The target is a YdhG-like domain-containing protein from unclassified Microbacteriaceae.

Target sequence: MPKPTPESVDAYLAGLDAPHRELMSAILDFALTEFPGTTTTIAWKKPHVKLGSEYVLGLEALTHHLFFHPFSEKIITDFASRLTEYKTGKRSIQIPLGWEFDSELMRDILSARIAQVG

Starting nanobody, numbered sequentially along the chain: QVQLQESGGGLVQAGSSLRLACAATGSISSISSTGWYRQAPGKQRGMVAIINEYGYAYYADSVKGRFTISRDNAKNTVYLQMNSLKPEDTATYYCHATAADGGSGLDNRVPYWGQGTQVTVSS

Computed backbone of the complex, before any changes:
């Protein structure tokens, strides 16, 4: 059977081991708190943060990290000097499970994405 | 729905310590994170410290090493231990929680706020 779409973000989180669940829930709750008006939803079978109809952040649990998707190649390039310690793709950042939460970086990335869609 | 009540604020001299508490009631099983924000006059409300339901904690850079967030699940209470207080820490401190709207297992998570407690640090 193919994996079912999670019923909710909470259902997705409940299926994770503790390290992934702890970090992903912290990132999601940070986004919701720092950016009033944002909501969470499941899209493409994974947790996402939205502002209205616009996607701001996508997250996925992978074996040794989280996939962090700000939906913007420009953000990855603009933040390159602050991302030197991270593995990055064209529109993605790998967040290791042992990551010390960098609230300033997270805030700045999300703020930049929200400015793009506003 | 979630109700949050802060306590422990006050007037202290620089270098002193304070411990804030926030008691949560209502649909407490739906809380995914809780913690503290602060707002000084003329400034925007800013994050101070957050702890999630799994125990993961993080802090604003300005308070790292001085403030410690903790929780007591048996009392549904989160604490903020504030050491080495500075005049710049003067603010109204708001308890905060993120929870599923209406207390059900819905996707829609929203923030809830307490009424605030004043912390004033004199030089």
């Amino acid at each position: 059977m193919p994996k079912p779409t999670p019923e909710s973000v909470d259902a997705y989180l409940a299926g994770l081991d503790a390290p992934h669940r702890e970090l992903m829930s912290a990132i999601l709750d940070f986004a919701l708190t720092e950016f009033p008006g944002t909501t969470t939803t499941i899209a493409w079978k994974k947790p996402h943060v939205k502002l209205g109809s616009e996607y701001v952040l996508g997250l996925e649990a992978l074996t040794h990290h989280l996939f962090f998707h700000p939906f913007s190649e420009k953000i990855i390039t603009d933040f390159a000097s602050r991302l030197t310690e991270y593995k990055t793709g064209k529109r993605s950042i790998q967040i290791p499970l042992g990551w010390e939460f960098d609230s300033e970086l997270m805030r700045d990335i999300l703020s930049a994405r929200i400015a793009q869609v506003g | 729905q979630v109700q949050l009540q802060e306590s422990g604020g006050g007037l202290v001299q620089a270098g002193s310590s304070l411990r804030l508490a926030c008691a949560a009631t209502g649909s407490i099983s739906s809380i995914s994170s809780t913690g503290w924000y602060r707002q000084a006059p003329g400034k925007q409300r800013g994050m101070v410290a957050i702890i999630n339901e799994y125990g993961y904690a993080y802090y604003a850079d300005s308070v790292k090493g001085r403030f410690t967030i903790s929780r007591d699940n048996a009392k549904n209470t989160v604490y903020l231990q504030m050491n080495s207080l500075k005049p710049e820490d003067t603010a109204t401190y708001y308890c905060h929680a993120t929870a599923a709207d209406g207390g059900s297992g819905l996707d829609n998570r929203v923030p809830y706020w307490g009424q605030g407690t004043q912390v004033t640090v004199s030089s």

All structures and binding effects here are computed predictions, not measurements, and may be mistaken.

## Candidate 1

S104G, G105R and L106W changed three CDR3 residues that had at most brushed the target's D10. Predicted affinity rose, and this became the parent sequence. R105 formed a salt bridge with the target's D29, while W106 hydrogen-bonded to its D10 and lay against V9, L13, S25, L28, D29, L32 and T40. Covering that partly hydrophobic patch probably helped, though the swaps share the credit.

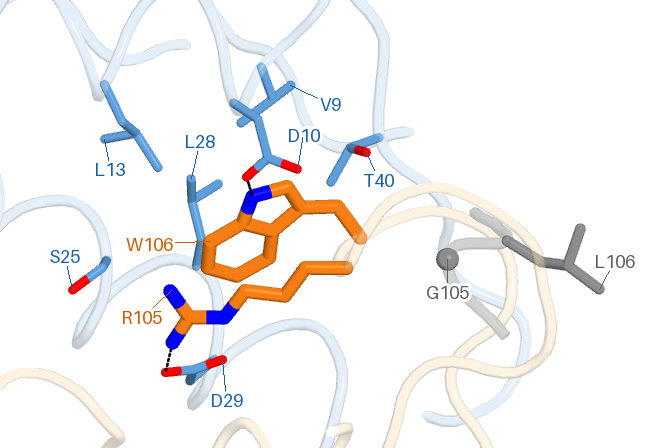
L106W and G105R by the target's V9, D10, L13 and D29, with old side chains gray, new ones orange and target residues blue. These views use one predicted model apiece and draw its polar contacts as dashes; only those that persist from model to model count as bonds in the text.

## Candidate 2

N52D altered a hydrogen-bond partner of the target's S25, Y56K replaced a ring against its E22, L23, A26 and F101, and W106F shrank the newly placed tryptophan. The result was expected to be a much weaker binder, with no reliable docking. Phenylalanine cannot donate tryptophan's hydrogen bond, and aspartate may suit this acidic surface poorly.

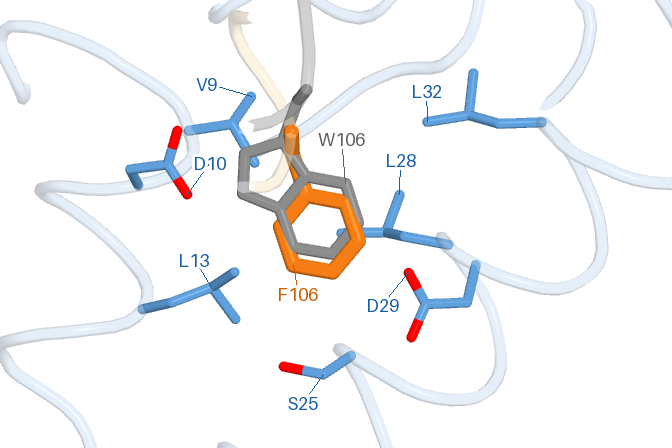
W106F beside the target's V9, D10, L13 and L32.

## Candidate 3

Y56N removed the same CDR2 ring. With it came Y59K, whose backbone bonded to the target's S103, and G104P, at the edge of the target's D10. Predicted affinity fell sharply, and the complex could not be modelled convincingly. Lost aromatic contact or a stiffened CDR3 might be responsible.

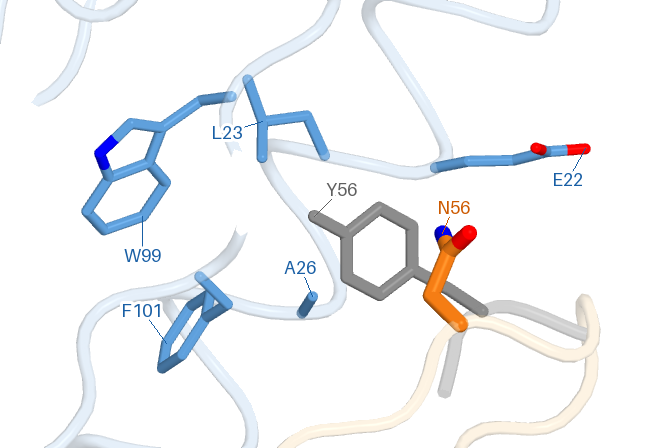
Y56N near the target's E22, L23, A26 and F101.

## Candidate 4

S32D changed a CDR1 serine grazing the target's D29, Y54I a ring resting on its R21 and S25, and Y59R the backbone partner of its S103. Together they were predicted to diminish binding greatly. No dependable placement emerged, perhaps because the new aspartate would repel the target's D29.

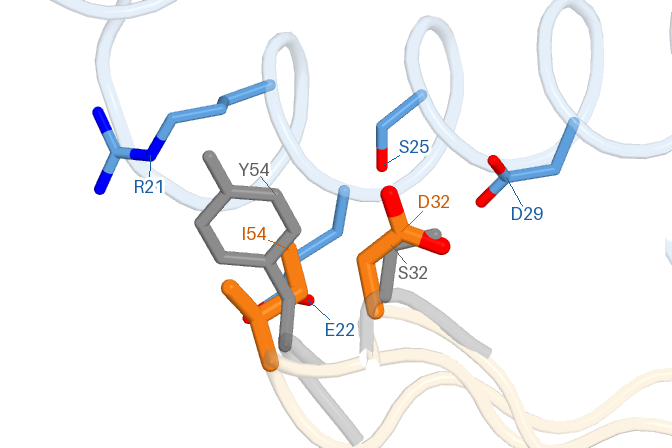
Y54I and S32D with the target's R21, E22, S25 and D29.

## Candidate 5

R105P alone replaced the arginine paired with the target's D29. Predicted affinity dropped steeply, leaving the binding mode uncertain. The starting design had docked with glycine here, so beyond removing the charge, proline probably distorted the backbone next to W106.

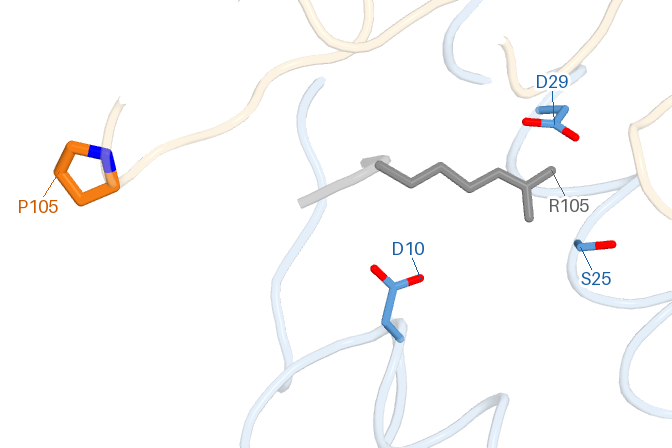
R105P near the target's D10, S25 and D29.

## Candidate 6

Y58D took a ring off the target's A26, F30 and F101, and D107N altered a faint contact with its T40. R109F replaced an arginine that paired with the target's D29 and leaned on its L32. A far weaker binder was expected, and no trustworthy complex formed. Putting charge against a hydrophobic patch while deleting a salt bridge plausibly cost too much.

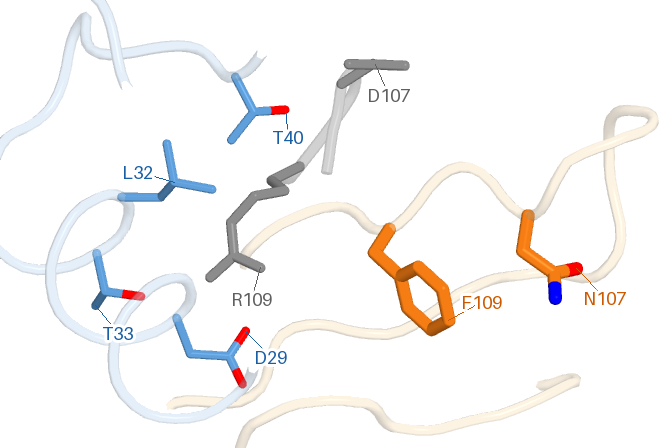
R109F and D107N by the target's D29, L32, T33 and T40.

## Candidate 7

S32T enlarged the serine skimming the target's D29, Y56L replaced the ring against its L23 and F101, and R105L substituted a salt-bridge partner of its D29. The trio was predicted to diminish binding severely, with no settled orientation. Leucine offers neither a flat ring nor a charge, so either leucine could be the cause.

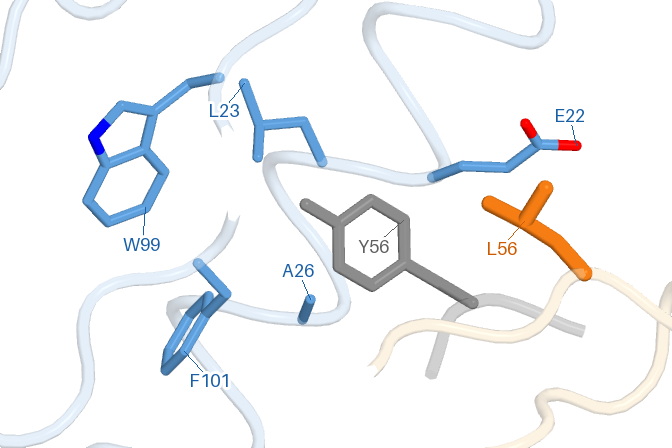
Y56L among the target's E22, L23, A26 and F101.

## Candidate 8

S32T was then made alone, at that light contact with the target's D29. It was predicted to boost binding and joined the parent sequence. Threonine touched that aspartate just as lightly, so the contacts do not explain the gain. The result does suggest that the leucines caused candidate 7's loss.

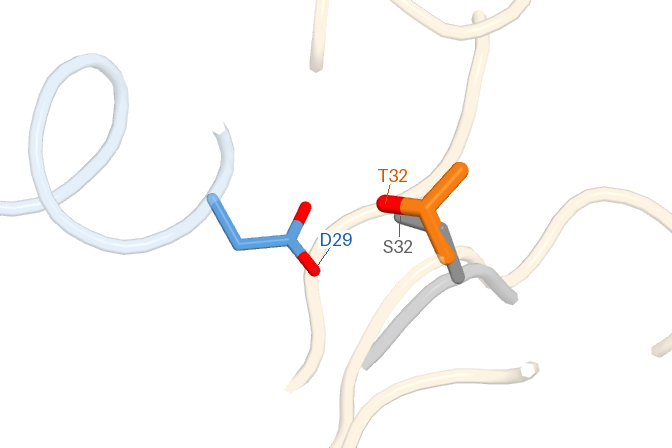
S32T next to the target's D29.

## Candidate 9

Y54K, Y56G and Y58I replaced three CDR2 tyrosines that together covered the target's R21, E22, L23, S25, A26, F30 and F101. Y56 had also bonded to the backbone of the target's W99. Predicted affinity plunged, and the nanobody could not be placed reliably, likely because so much aromatic surface went at once.

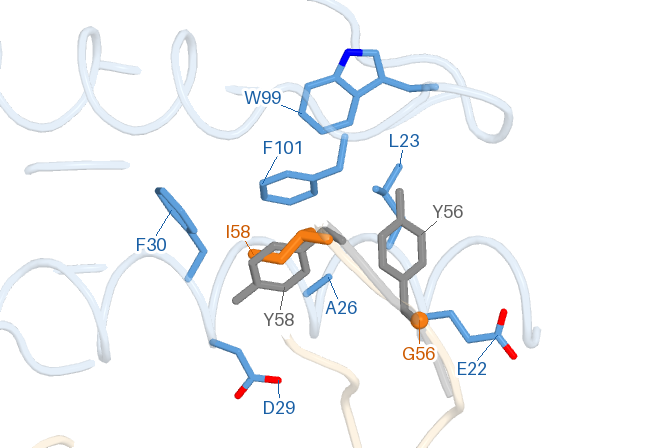
Y56G and Y58I facing the target's L23, A26, F30 and F101.

## Candidate 10

T32N changed the marginal contact with the target's D29, Y56W enlarged the ring by its L23 and F101, and R109G removed the side chain reaching its D29 and L32. This was expected to be a far weaker binder, and its docking was unresolved. The missing salt bridge or crowding by tryptophan could account for that.

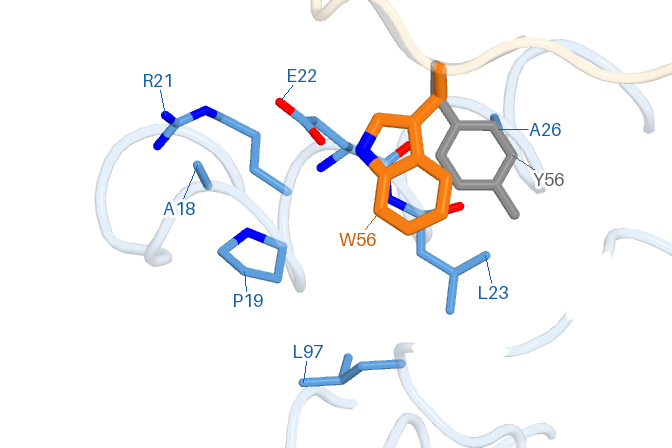
Y56W near the target's P19, E22, L23 and A26.

## Candidate 11

Y54F trimmed the hydroxyl from a ring on the target's R21, E22 and S25. Y58S removed the ring on its A26, F30 and F101, and Y59T changed the backbone partner of its S103. Predicted affinity fell a long way. F54 kept the target's E22 and S25, but S58 and T59 made only glancing contacts, and hydrogen bonds from the binder's Y37, N52 and K64 disappeared. Uncovering the target's phenylalanines seems the likeliest cost.

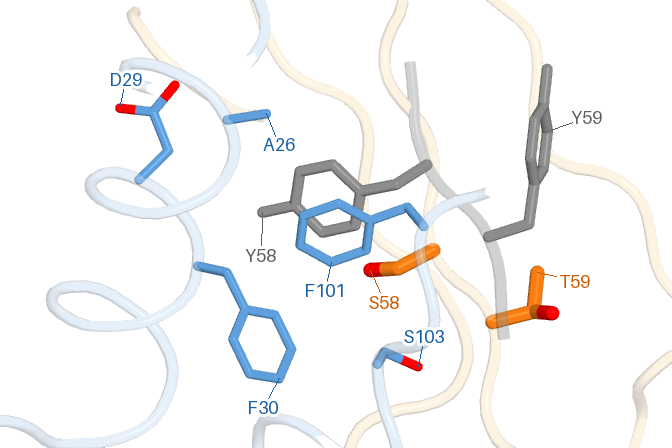
Y58S and Y59T by the target's A26, F30, F101 and S103.

## Candidate 12

N52D put a charge on a residue now hydrogen-bonded to the target's S25 and D29. R105K altered a residue whose backbone bonded to the target's D10, and R109F again replaced the arginine on its D29 and L32. The swaps were predicted to diminish binding drastically, and no credible complex resulted. The target's D29 would have lost a positive partner and gained a negative neighbour, a probable penalty.

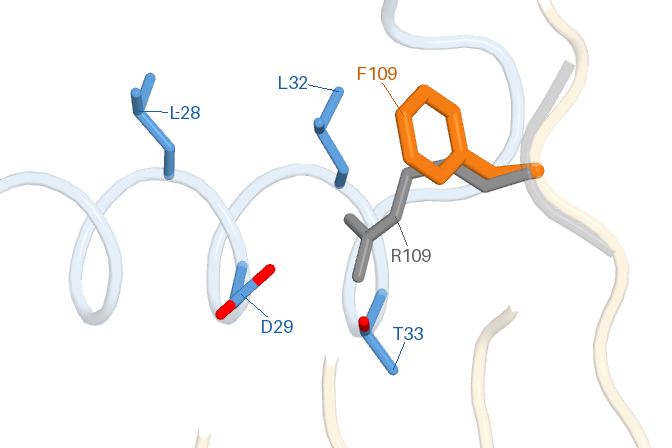
R109F beside the target's L28, D29, L32 and T33.

## Candidate 13

A100I added bulk to a CDR3 residue with no persistent target contact. It was expected to be a weaker binder. Isoleucine made no lasting contact either, while the binder's N52 lost both hydrogen bonds and Y54 left the target's R21. The effect was presumably indirect, through loop packing.

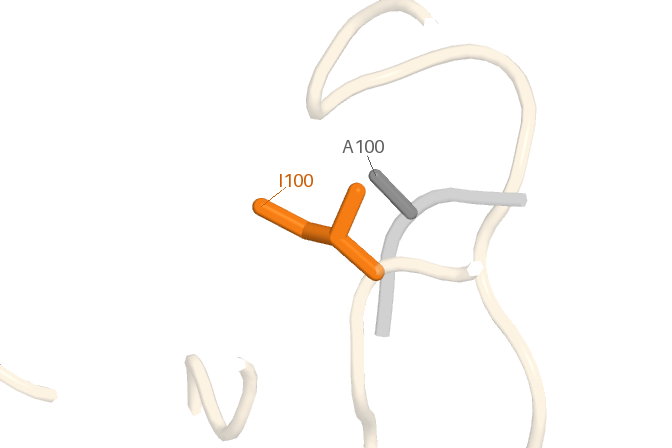
A100I, with no target residue close enough to draw.

## Candidate 14

E53N neutralised a CDR2 residue that had no regular contact, and Y58F removed the hydroxyl from the ring on the target's A26, F30 and F101. W106Y exchanged the tryptophan on the patch around the target's V9, L13 and L32. This combination was predicted to boost binding and became the parent sequence.

Y106 kept most of that patch and hydrogen-bonded to the target's D29 and S25 backbone, while its own backbone bonded to the target's D10. F58 gained contact with the target's D29, and the binder's Y59 and D61 engaged the target's R107, although Y37 and N52 each lost a hydrogen bond. N53 stayed clear of the interface. Tyrosine's polar tip and a less acidic CDR2 may both have helped, but neither was tested alone.

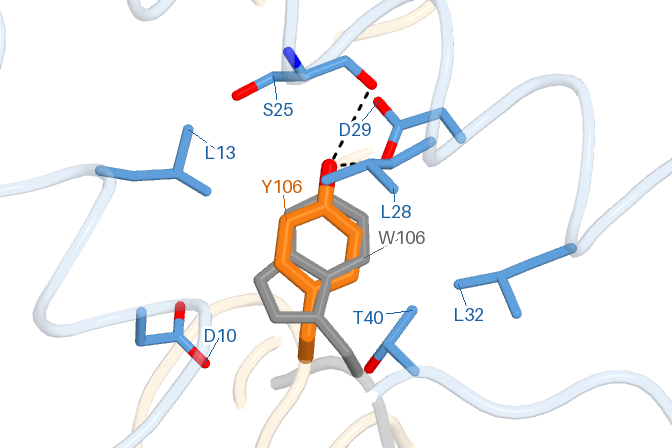
W106Y among the target's D10, L13, S25, D29 and L32.

## Candidate 15

Y54F altered the ring on the target's E22 and S25, G104V enlarged the glycine near its D10, and Y106K replaced the tyrosine spanning its V9 to L32 patch. Predicted affinity collapsed, with no well-defined complex. Lysine is probably a poor substitute for a ring among leucines, and valine may have strained the loop.

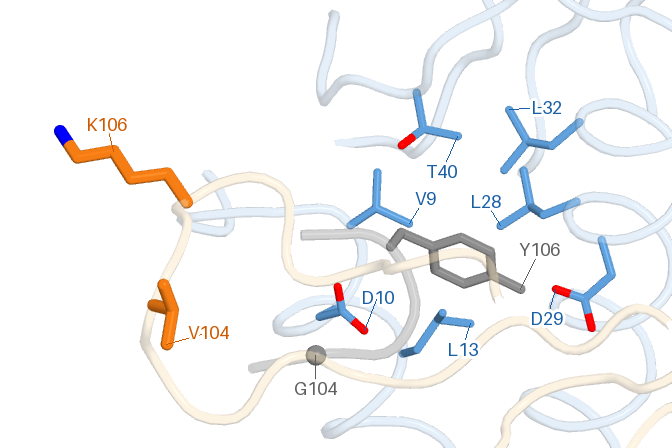
Y106K and G104V by the target's V9, D10, L13 and L28.

## Candidate 16

Y54G removed the ring on the target's E22 and S25, Y56K replaced the one on its L23, A26 and F101, and F58Y restored a hydroxyl near its F30. Predicted affinity was essentially unchanged, and the parent sequence was retained. The nanobody had shifted, however. G54 lost contact, K56 lay against the target's R107, and Y58 met its E34, F35, R107 and S111. The binder's M47 also reached the target's L51 and I114, so a different interface apparently made up for the losses.

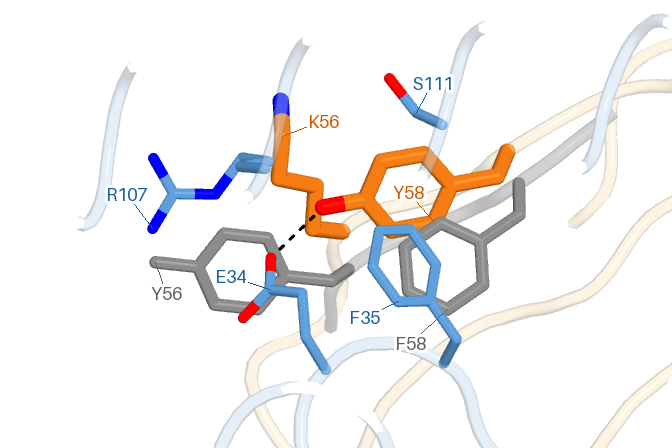
F58Y and Y56K with the target's E34, F35, R107 and S111.

## Candidate 17

Y54V and F58A cut back the rings on the target's E22 and S25 and on its A26, D29, F30 and F101. D107S changed an aspartate bonded to the target's S8 and D10, though close to the latter's like charge. A much weaker binder was expected, and no clear docking survived. Any relief of repulsion was probably outweighed by lost contacts.

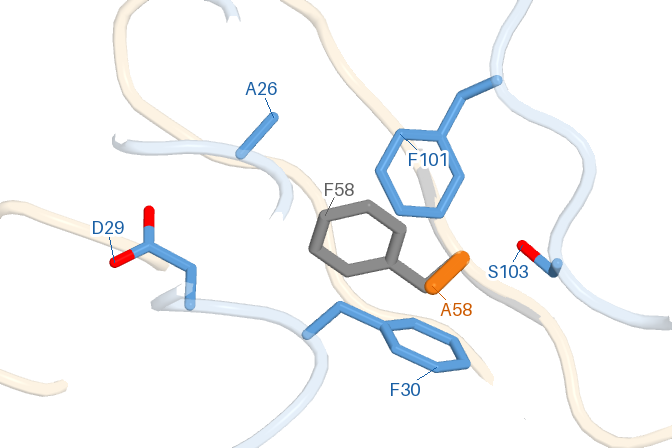
F58A opposite the target's A26, D29, F30 and F101.

## What the target wants

Candidate 14 was the best design, carrying S32T, E53N, Y58F, S104G, G105R and L106Y, and was predicted to bind far more strongly than the start.

Final sequence: QVQLQESGGGLVQAGSSLRLACAATGSISSITSTGWYRQAPGKQRGMVAIINNYGYAFYADSVKGRFTISRDNAKNTVYLQMNSLKPEDTATYYCHATAADGGGRYDNRVPYWGQGTQVTVSS

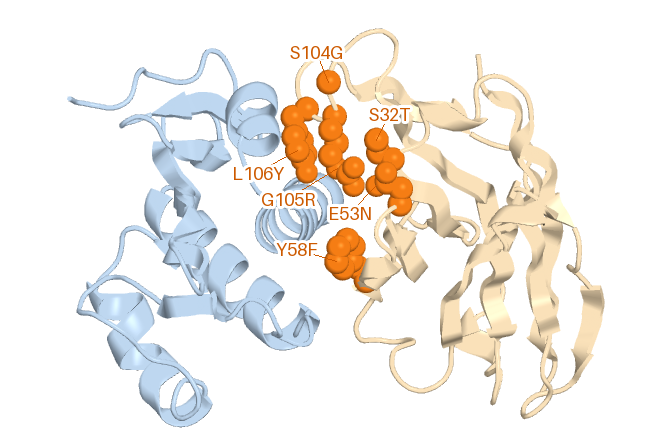
The final complex, with the target pale blue, the binder pale orange and changed side chains as orange spheres.

The predictions favor an aromatic residue with a hydrogen-bond donor at binder position 106, covering the target's V9, L13, L28 and L32. They favor surrounding the target's D29 with the binder's R105, R109 and neutral N52. In CDR2, the preferred arrangement has a ring at 58 against the target's A26, F30 and F101, flanked by Y54 and Y56, although those two could be replaced when the nanobody docked differently. The binder's D107 and D61 add polar contacts at the edges, and threonine is favored over serine at 32.

Proline at binder position 105 and isoleucine at 100 were each unfavorable alone. On the less certain evidence of combined swaps, the predictions also argue against new acidic residues near the target's D29, replacing the binder's R109, and giving up the rings at 58 or 106.